What a minibinder needs to hold a MaoC-like domain protein

The target is a MaoC-like domain-containing protein from Bacillaceae, and the binder is a 64-residue minibinder.

Target sequence: MISFYEEMEIEITEHLVKQYAAVSGDTNPIHLLKAAANQAGFPIQVAHGMLSMAMGAKIISPLLLNGWMLSNYKMTFSSPLFVYDILRLKTEMVTQTNQRISLKAIGENQHRDRVVCGKIEFRNE
Starting binder sequence: MSKAAKIFRAMHRIWQERADRGDETFDFNEERRELRKALGPTDAEIEEVLKLFEEIVSGDVPLD

In silico complex, binder last:
Amino acid sequence: MISFYEEMEIEITEHLVKQYAAVSGDTNPIHLLKAAANQAGFPIQVAHGMLSMAMGAKIISPLLLNGWMLSNYKMTFSSPLFVYDILRLKTEMVTQTNQRISLKAIGENQHRDRVVCGKIEFRNE
Amino acid sequence: MSKAAKIFRAMHRIWQERADRGDETFDFNEERRELRKALGPTDAEIEEVLKLFEEIVSGDVPLD
């Protein structure tokens, strides 16, 4: 039986993408300028794919604060995520023992298109 | 720049290179394995990277 753990929803703003660009050093104009995104064939700026991993890091923060250590974090990306999209990330607890936690993660945009899915696993220190 | 920021940028670069080749996956353990030779991330440094990810989403990243 899979039980619910946590879910989070965030709007992908231009500010958020600028922050990711500054920290990652990836300033490719398709993320920052609509005209560049249009020339690349996108309707608007595309978010960095790794931004969904950042959202996952926020959702799992309580486990890290309670002494769990990340042992695996794997995601498959299915659809692009654009500036002004709303990403809803849901996590479900698949396994919980005294020594291990495994979460399944599914992220969808506001149109219910799959953006990401994967697993986040933890071990006890 | 902190070591956690260096690790984060390197992980992004590795992921981006794979994505440019059509690999639509991210695997944190493969990233750590590739970085072991160059940066040797410790568990504590990885936790700092995860905190940096969280700070980006929260809008709390200092500009530098």

Every structure and outcome described here is computed by a prediction model, not measured, and real binding may differ.

1. The first variant is Arg9Ala + Phe26Trp, and it comes out behind the starting design in the prediction, so the start remains the baseline. Arg9, on the binder's first helix, uses its side chain to hydrogen-bond to the backbone of the target's Ala22 and Val23; alanine keeps only a contact with Ser24. Phe26, on the binder's short strand, sits among the target's Met50, Met53 and Phe77. Tryptophan keeps those neighbors and adds the target's Tyr73, while the binder's Leu50 loses Leu64 and Leu70. The missing arginine hydrogen bonds may contribute to the loss, but the two mutations can't be separated.

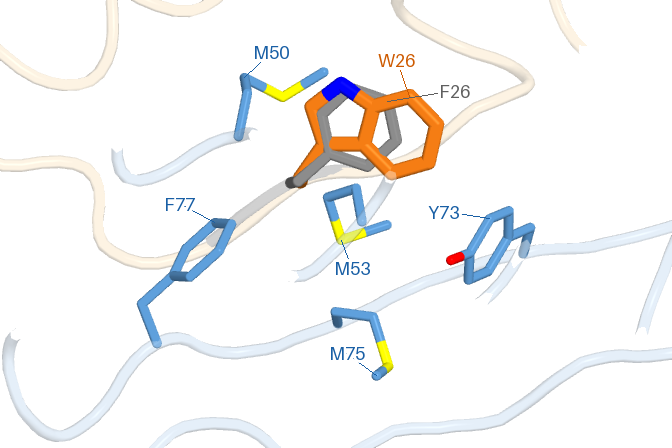
Close-up of Phe26Trp, with the old side chain in gray, the new one in orange and the target's Met50, Met53, Tyr73, Met75 and Phe77 in blue. Only one of the repeated predictions is pictured each time, with dashes for its possible hydrogen bonds; the description keeps to bonds found in a majority of the models.

2. Next is Leu50Phe + Ile56Met, which the model scores level with the baseline, so neither mutation is carried forward. Both positions are on the binder's third helix. Leu50 touches the target's Leu64 and Leu70, and the larger phenylalanine also reaches Ala57, Ile60 and Tyr73. At position 56, methionine keeps Tyr20 and gains the side of Gln19, but loses Val23 and the backbone hydrogen bond that residue 56 made to Gln19. Gains at one position may be offsetting losses at the other.

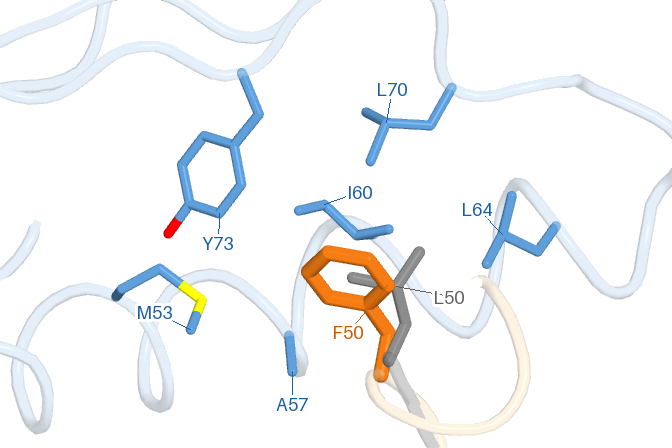
Close-up of Leu50Phe beside the target's Met53, Ala57, Ile60, Leu64, Leu70 and Tyr73.

3. Glu24Phe + Phe26Gln + Glu54Leu scores below the baseline, which stays unchanged. Glu24 lies in the loop before the binder's strand and pairs with the target's Phe77 through backbone alone; phenylalanine keeps that pairing and adds side-chain contact with Phe77. Leu54, on the third helix, gains Ala57 and Ser61 while still touching Lys58, though it gives up glutamate's negative charge beside that lysine. Gln26 keeps every listed contact of Phe26. A likely weakness is its polar side chain, which suits the surrounding methionines and phenylalanine poorly.

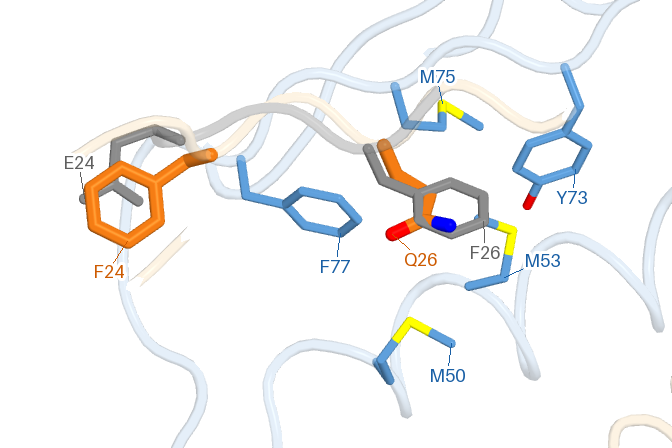
Close-up of Phe26Gln and Glu24Phe near the target's Met50, Met53, Tyr73, Met75 and Phe77.

4. The variant Arg9Gln + Phe26Asp + Glu47Met is much less likely to bind than the baseline, by the model, and is dropped. Gln9 still hydrogen-bonds to the backbone of the target's Val23, but no longer to that of Ala22. Met47, on the third helix, gains a contact with the target's Leu64. Asp26 keeps its backbone pairing with Met75 and touches Met53 and Phe77, but loses Met50. Placing a negative charge in such a nonpolar pocket is a plausible reason for the large drop, though three mutations changed together.

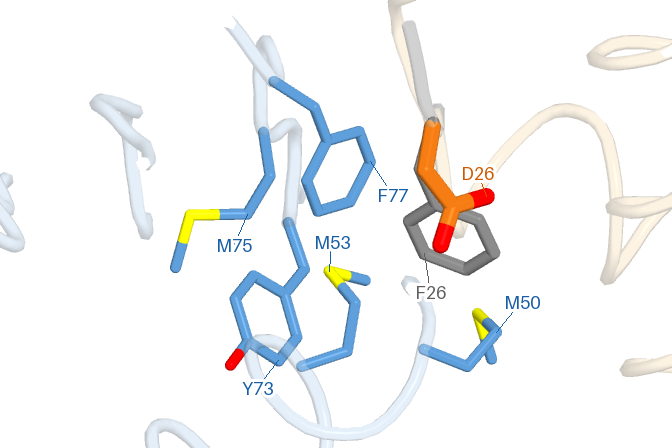
Close-up of Phe26Asp, with the target's Met50, Met53, Tyr73, Met75 and Phe77.

5. Trp15Tyr + Asn29Asp + Leu50Ile is predicted to be harmless overall: it ranks about even with the baseline, which is kept. Trp15, on the first helix, covers the target's Gly49, Met50 and Phe77, and the smaller tyrosine gives up only Gly49. Asn29, at the start of the second helix, hydrogen-bonds through its side chain to the backbone of Ser71; aspartate loses that bond. Ile50 still touches Leu70 but not Leu64. Elsewhere, the binder's Thr25 gains a hydrogen bond to the target's Thr76, which may help balance these small losses.

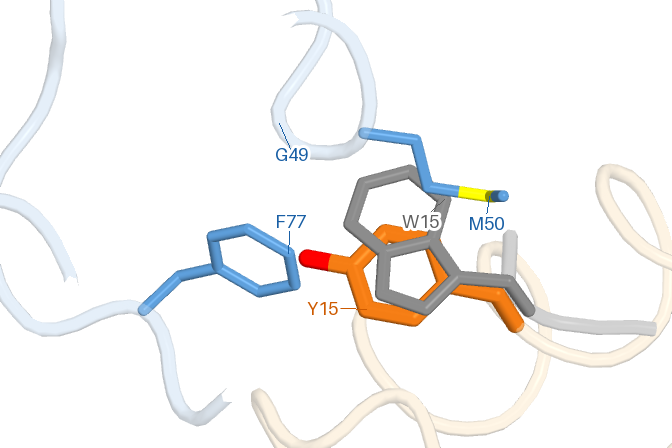
Close-up of Trp15Tyr against the target's Gly49, Met50 and Phe77.

6. With Arg9Leu + Phe26Tyr + Asn29Thr, the prediction falls far below the baseline, and none of the three is kept. Leu9 cannot make arginine's side-chain hydrogen bonds to the target's backbone and touches only Ser24. Thr29 swaps the bond to the backbone of Ser71 for one to Asn72. Tyr26 differs from phenylalanine by a single hydroxyl, yet it loses both Met50 and Phe77 and keeps only Met53 and the backbone pairing with Met75. That added polarity may be unwelcome in a greasy pocket, but the variant doesn't isolate it.

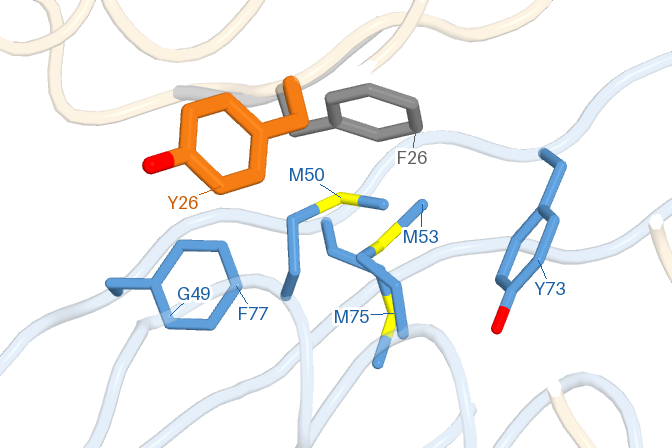
Close-up of Phe26Tyr with the target's Gly49, Met50, Met53, Tyr73, Met75 and Phe77.

7. Glu24Ile + Phe26Leu + Asn29Val comes out behind as well, and the baseline holds. Ile24 keeps the backbone pairing with the target's Phe77 and adds contact with Thr76. Val29 exchanges the side-chain hydrogen bond to Ser71 for simple contact with Ser71 and Asn72. Leu26 retains all of phenylalanine's listed partners, so lost neighbors at that position can't explain the result. Leucine does lack an aromatic ring to set against Phe77, which may matter. Farther away, the binder's Trp15 also loses Phe77, and its Leu50 loses Leu64.

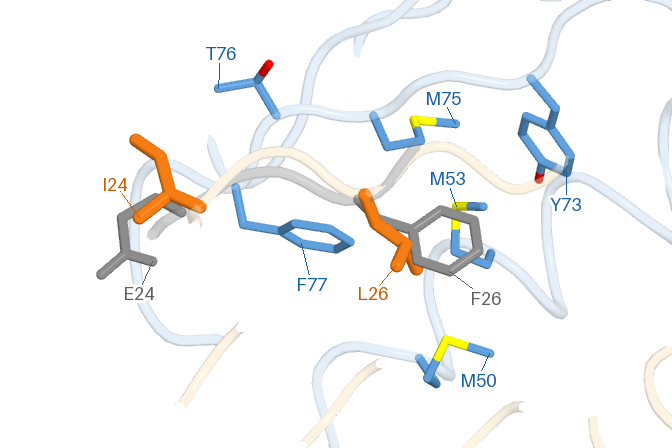
Close-up of Phe26Leu and Glu24Ile near the target's Met50, Met53, Tyr73, Met75, Thr76 and Phe77.

8. The combination Arg32Trp + Leu50Ala + Val61Ile is predicted to be strongly harmful, so the baseline is not altered. Arg32, on the second helix, only grazes the target's Leu70, and tryptophan finds no lasting contact at all. In the loop after the third helix, Ile61 keeps its backbone hydrogen bond to Gln19 but trades contact with Val23 for contact with Gln19's side chain. The clearest loss is at position 50, where alanine no longer reaches Leu64 or Leu70. Its small side chain probably leaves nonpolar surface uncovered.

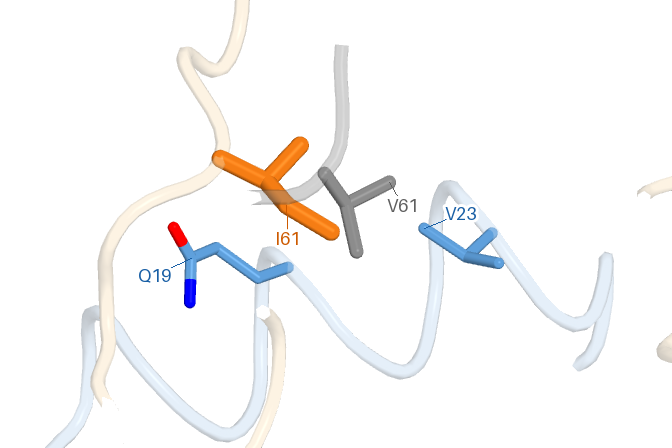
Close-up of Val61Ile beside the target's Gln19 and Val23.

9. Phe8Tyr + Phe26Val + Asn29Leu scores below the baseline and is set aside. On the first helix, Tyr8 gains a hydrogen bond to the target's Tyr20 and a contact with Met50, but the neighboring His12 loses its own bond and contact with Tyr20. Leu29 gives up asparagine's hydrogen bond to the backbone of Ser71 and spreads over Leu70, Ser71 and Asn72 instead. Val26 still touches Met50, Met53 and Phe77, though with a smaller side chain that probably fills less of the space between them.

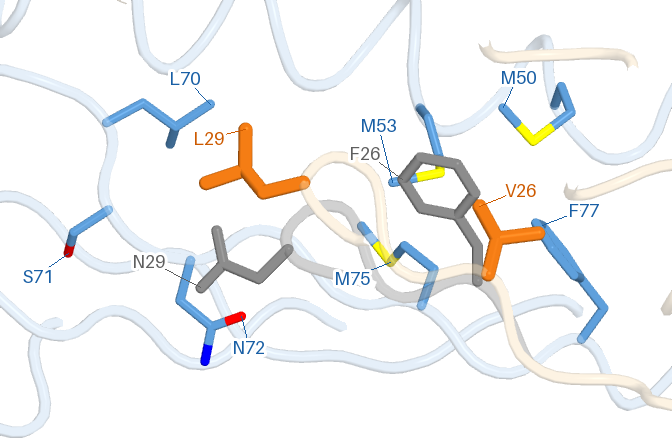
Close-up of Phe26Val and Asn29Leu, with the target's Met50, Met53, Leu70, Ser71, Asn72, Met75 and Phe77.

10. Met11Ala + Trp15Tyr comes out ahead in the prediction, and both mutations join the baseline. Met11, on the first helix, has no steady contact with the target, and alanine only grazes Met50. Tyr15 keeps Gly49 and Met50 and exchanges Phe77 for Met53. The contacts don't explain the gain, since Phe26 also loses Phe77 and Leu50 loses Leu64 and Leu70. Trp15Tyr was neutral in its earlier combination, so credit can't be assigned to either mutation alone.

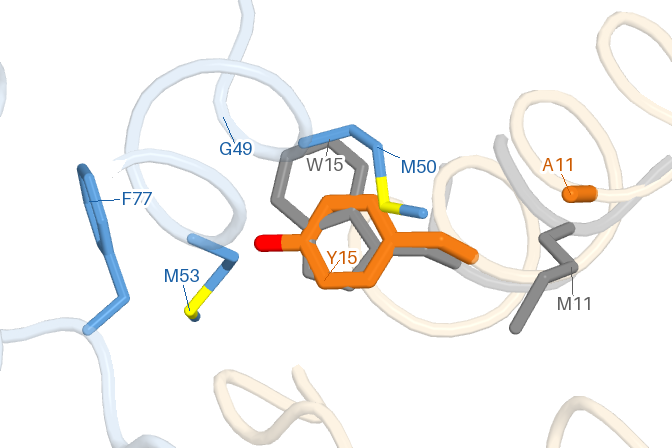
Close-up of Trp15Tyr and Met11Ala near the target's Gly49, Met50, Met53 and Phe77.

11. Against this updated baseline, Arg9Ser + Phe28Met makes no real difference to the predicted ranking, and neither mutation is adopted. Ser9 loses the hydrogen bonds to the backbone of the target's Ala22 and Val23 but makes one to the backbone of Ser24. Phe28, at the start of the second helix, covers Leu70 and Tyr73. Methionine keeps both, adds Ser71 and Asn72, and has a new backbone hydrogen bond to Asn72. Another nonpolar side chain seems able to serve here, which may offset what arginine's removal costs.

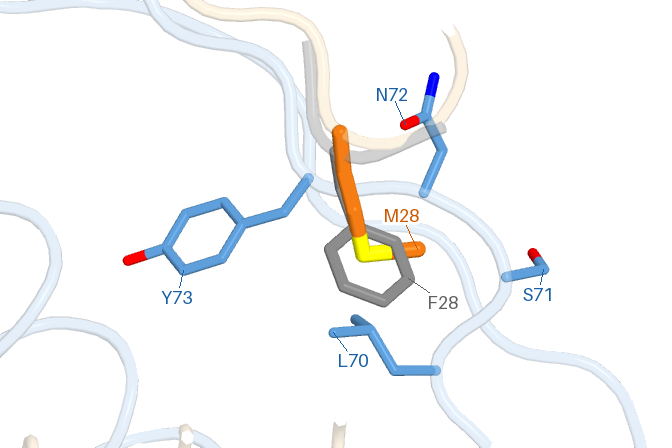
Close-up of Phe28Met with the target's Leu70, Ser71, Asn72 and Tyr73.

12. The variant Glu24Asn + Phe28Leu + Val57Leu scores above the baseline, and all three mutations are carried forward. Asn24 keeps the backbone pairing with the target's Phe77 but loses side-chain contact with it. Leu28 holds on to Leu70 and Tyr73 and gains a backbone hydrogen bond to Asn72. On the third helix, Leu57 has the same partners as valine: Ala54, Met55 and Lys58. Leucine's greater bulk may cover them more fully. Nearby, Thr25 gains Lys74 and a hydrogen bond to Thr76, so the improvement belongs to the set.

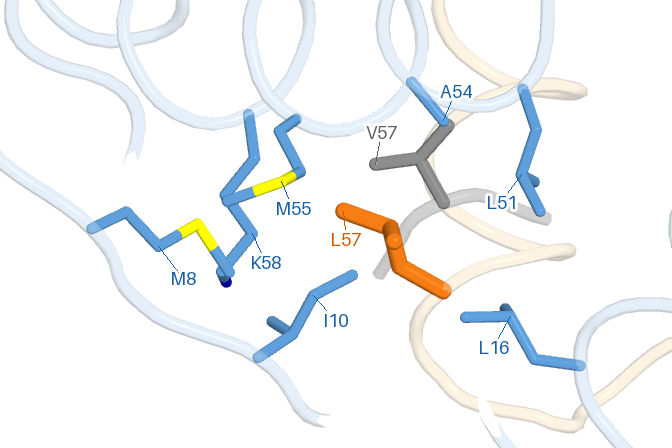
Close-up of Val57Leu beside the target's Met8, Ile10, Leu16, Leu51, Ala54, Met55 and Lys58.

13. Ile46Ala + Val61Ala falls far behind the new baseline in the prediction and is rejected. Ile46, on the third helix, only brushes the target's Leu70, and alanine loses even that. Ala61 keeps the backbone hydrogen bond to Gln19, but its shorter side chain no longer covers Gln19 and Val23. The unchanged Asp27, on the binder's strand, also loses its hydrogen bond to Asn72 and its salt bridge with Lys74. Losing that pairing of opposite charges could account for part of the large drop.

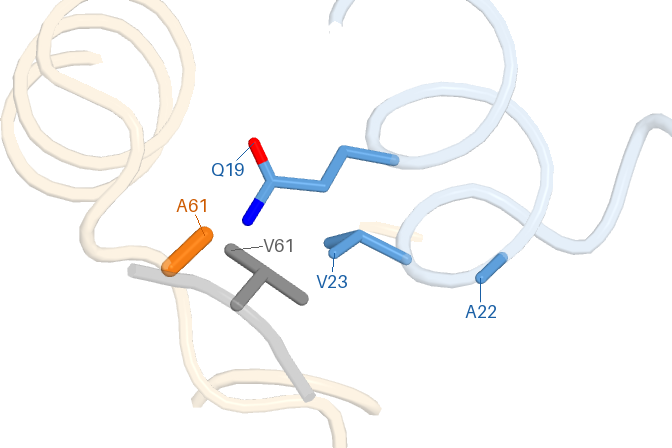
Close-up of Val61Ala near the target's Gln19, Ala22 and Val23.

14. Asp20Arg + Val61Ala is much less likely to bind than the baseline, by the model, which therefore stands. Position 20, on the first helix, has no steady contact with the target before or after the change, despite the reversal of charge. Ala61 now only grazes Gln19 and Val23, and its backbone hydrogen bond is gone. Gln16 gains a hydrogen bond to the target's Asp26, but Asp27 again loses Asn72 and its salt bridge with Lys74. That lost salt bridge is a plausible contributor, whatever its cause.

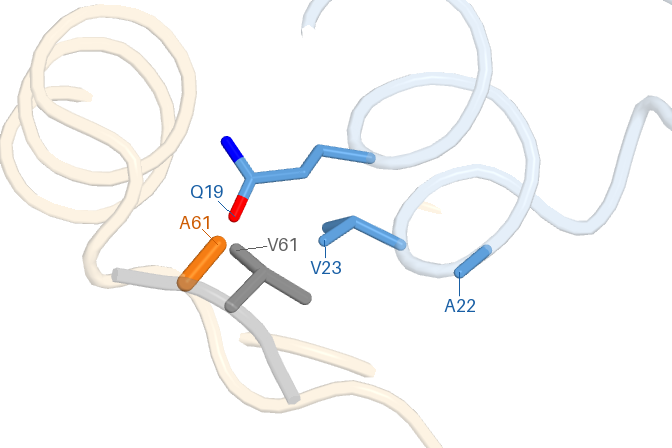
Close-up of Val61Ala with the target's Gln19, Ala22 and Val23.

15. Leu50Ile + Val61Ala comes out behind, though not by the wide margin of the previous variant, and the baseline is retained. Ile50 keeps the target's Ala57 and Leu70 but loses Tyr73. Ala61 holds its backbone hydrogen bond to Gln19 while losing side-chain cover over Gln19 and Val23. Glu54 gains a hydrogen bond to Ser61, yet Phe53 loses Met53. Reduced nonpolar contact at both mutated positions may explain the result, with no way to divide the blame.

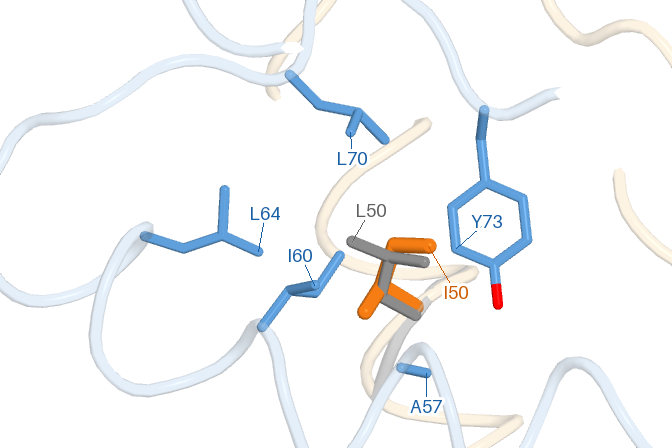
Close-up of Leu50Ile, with the target's Ala57, Ile60, Leu64, Leu70 and Tyr73.

16. Asn29Glu + Val61Ala ranks about level with the baseline, so it brings no reason to change it. Glu29 loses the side-chain hydrogen bond to the backbone of the target's Ser71 and its contact with Asn72, but keeps its own backbone hydrogen bond to Asn72. Ala61 again keeps only the backbone bond to Gln19. The model appears to tolerate both losses together, perhaps because these backbone hydrogen bonds survive. Val61Ala therefore need not be costly in every setting, although Glu29 could be compensating for it.

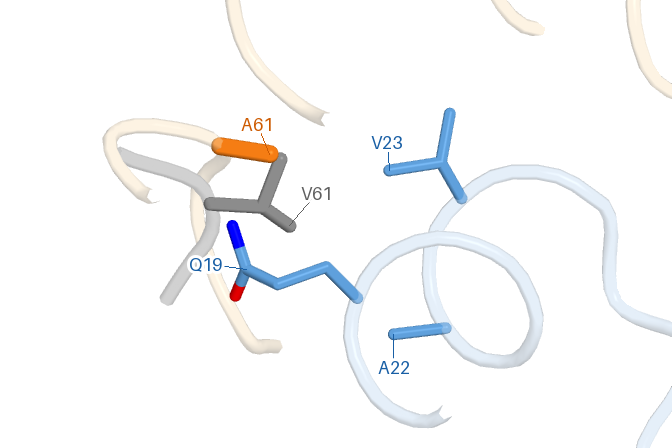
Close-up of Val61Ala beside the target's Gln19, Ala22 and Val23.

The overall best design is the baseline set by variant 12. It carries Met11Ala + Trp15Tyr + Glu24Asn + Phe28Leu + Val57Leu and is predicted to rank far better than the start.

Final binder sequence: MSKAAKIFRAAHRIYQERADRGDNTFDLNEERRELRKALGPTDAEIEEVLKLFEEILSGDVPLD

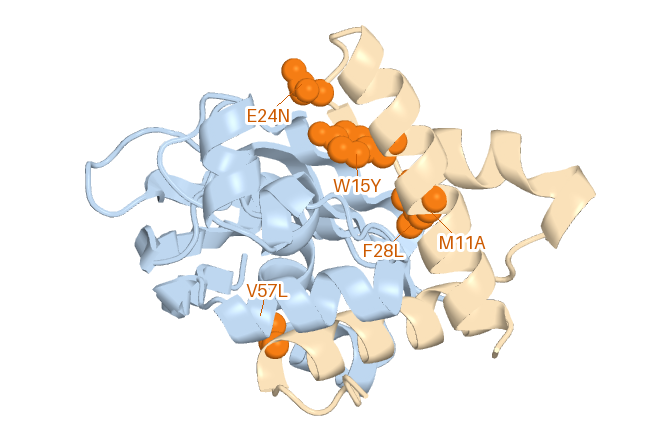
The whole final complex, with the target in pale blue, the binder in pale orange and the side chains that differ from the start as orange spheres.

What does this target want from a binder? Above all, the predictions favor phenylalanine at position 26, among the target's Met50, Met53 and Phe77. Tryptophan, tyrosine, leucine, valine, glutamine and aspartate all appear in variants that fall behind, with the aspartate and tyrosine variants falling furthest. Each had companion mutations, so the pattern is suggestive, not proven.

The third helix favors nonpolar side chains that fit. Leucine works at position 50, phenylalanine and isoleucine can be neutral in some combinations, and alanine appears only in a variant with a large loss. Leucine at 57 and the unchanged Phe53 cover the neighboring target helix. At position 28, leucine is part of the best design, and methionine looks tolerable.

Polar contacts frame this nonpolar center. Arg9 reaches the target's backbone near Ala22 and Val23, although serine was neutral alongside Phe28Met. Asp27 suits Lys74, and both variants that lose this salt bridge fall far behind. Position 29 seems to accept asparagine, aspartate or glutamate, while threonine, valine and leucine were tried only alongside changes to Phe26. At position 24, the backbone makes the lasting contact, and the larger nonpolar side chains brought no predicted gain. Valine at 61 is the safer choice, even though alanine can be tolerated.

The main things to avoid are polar or charged groups at position 26, shrinking the side chain at position 50, and changes that disturb Asp27. Even positions that don't touch the target deserve care, because their effects may not show up in the contacts.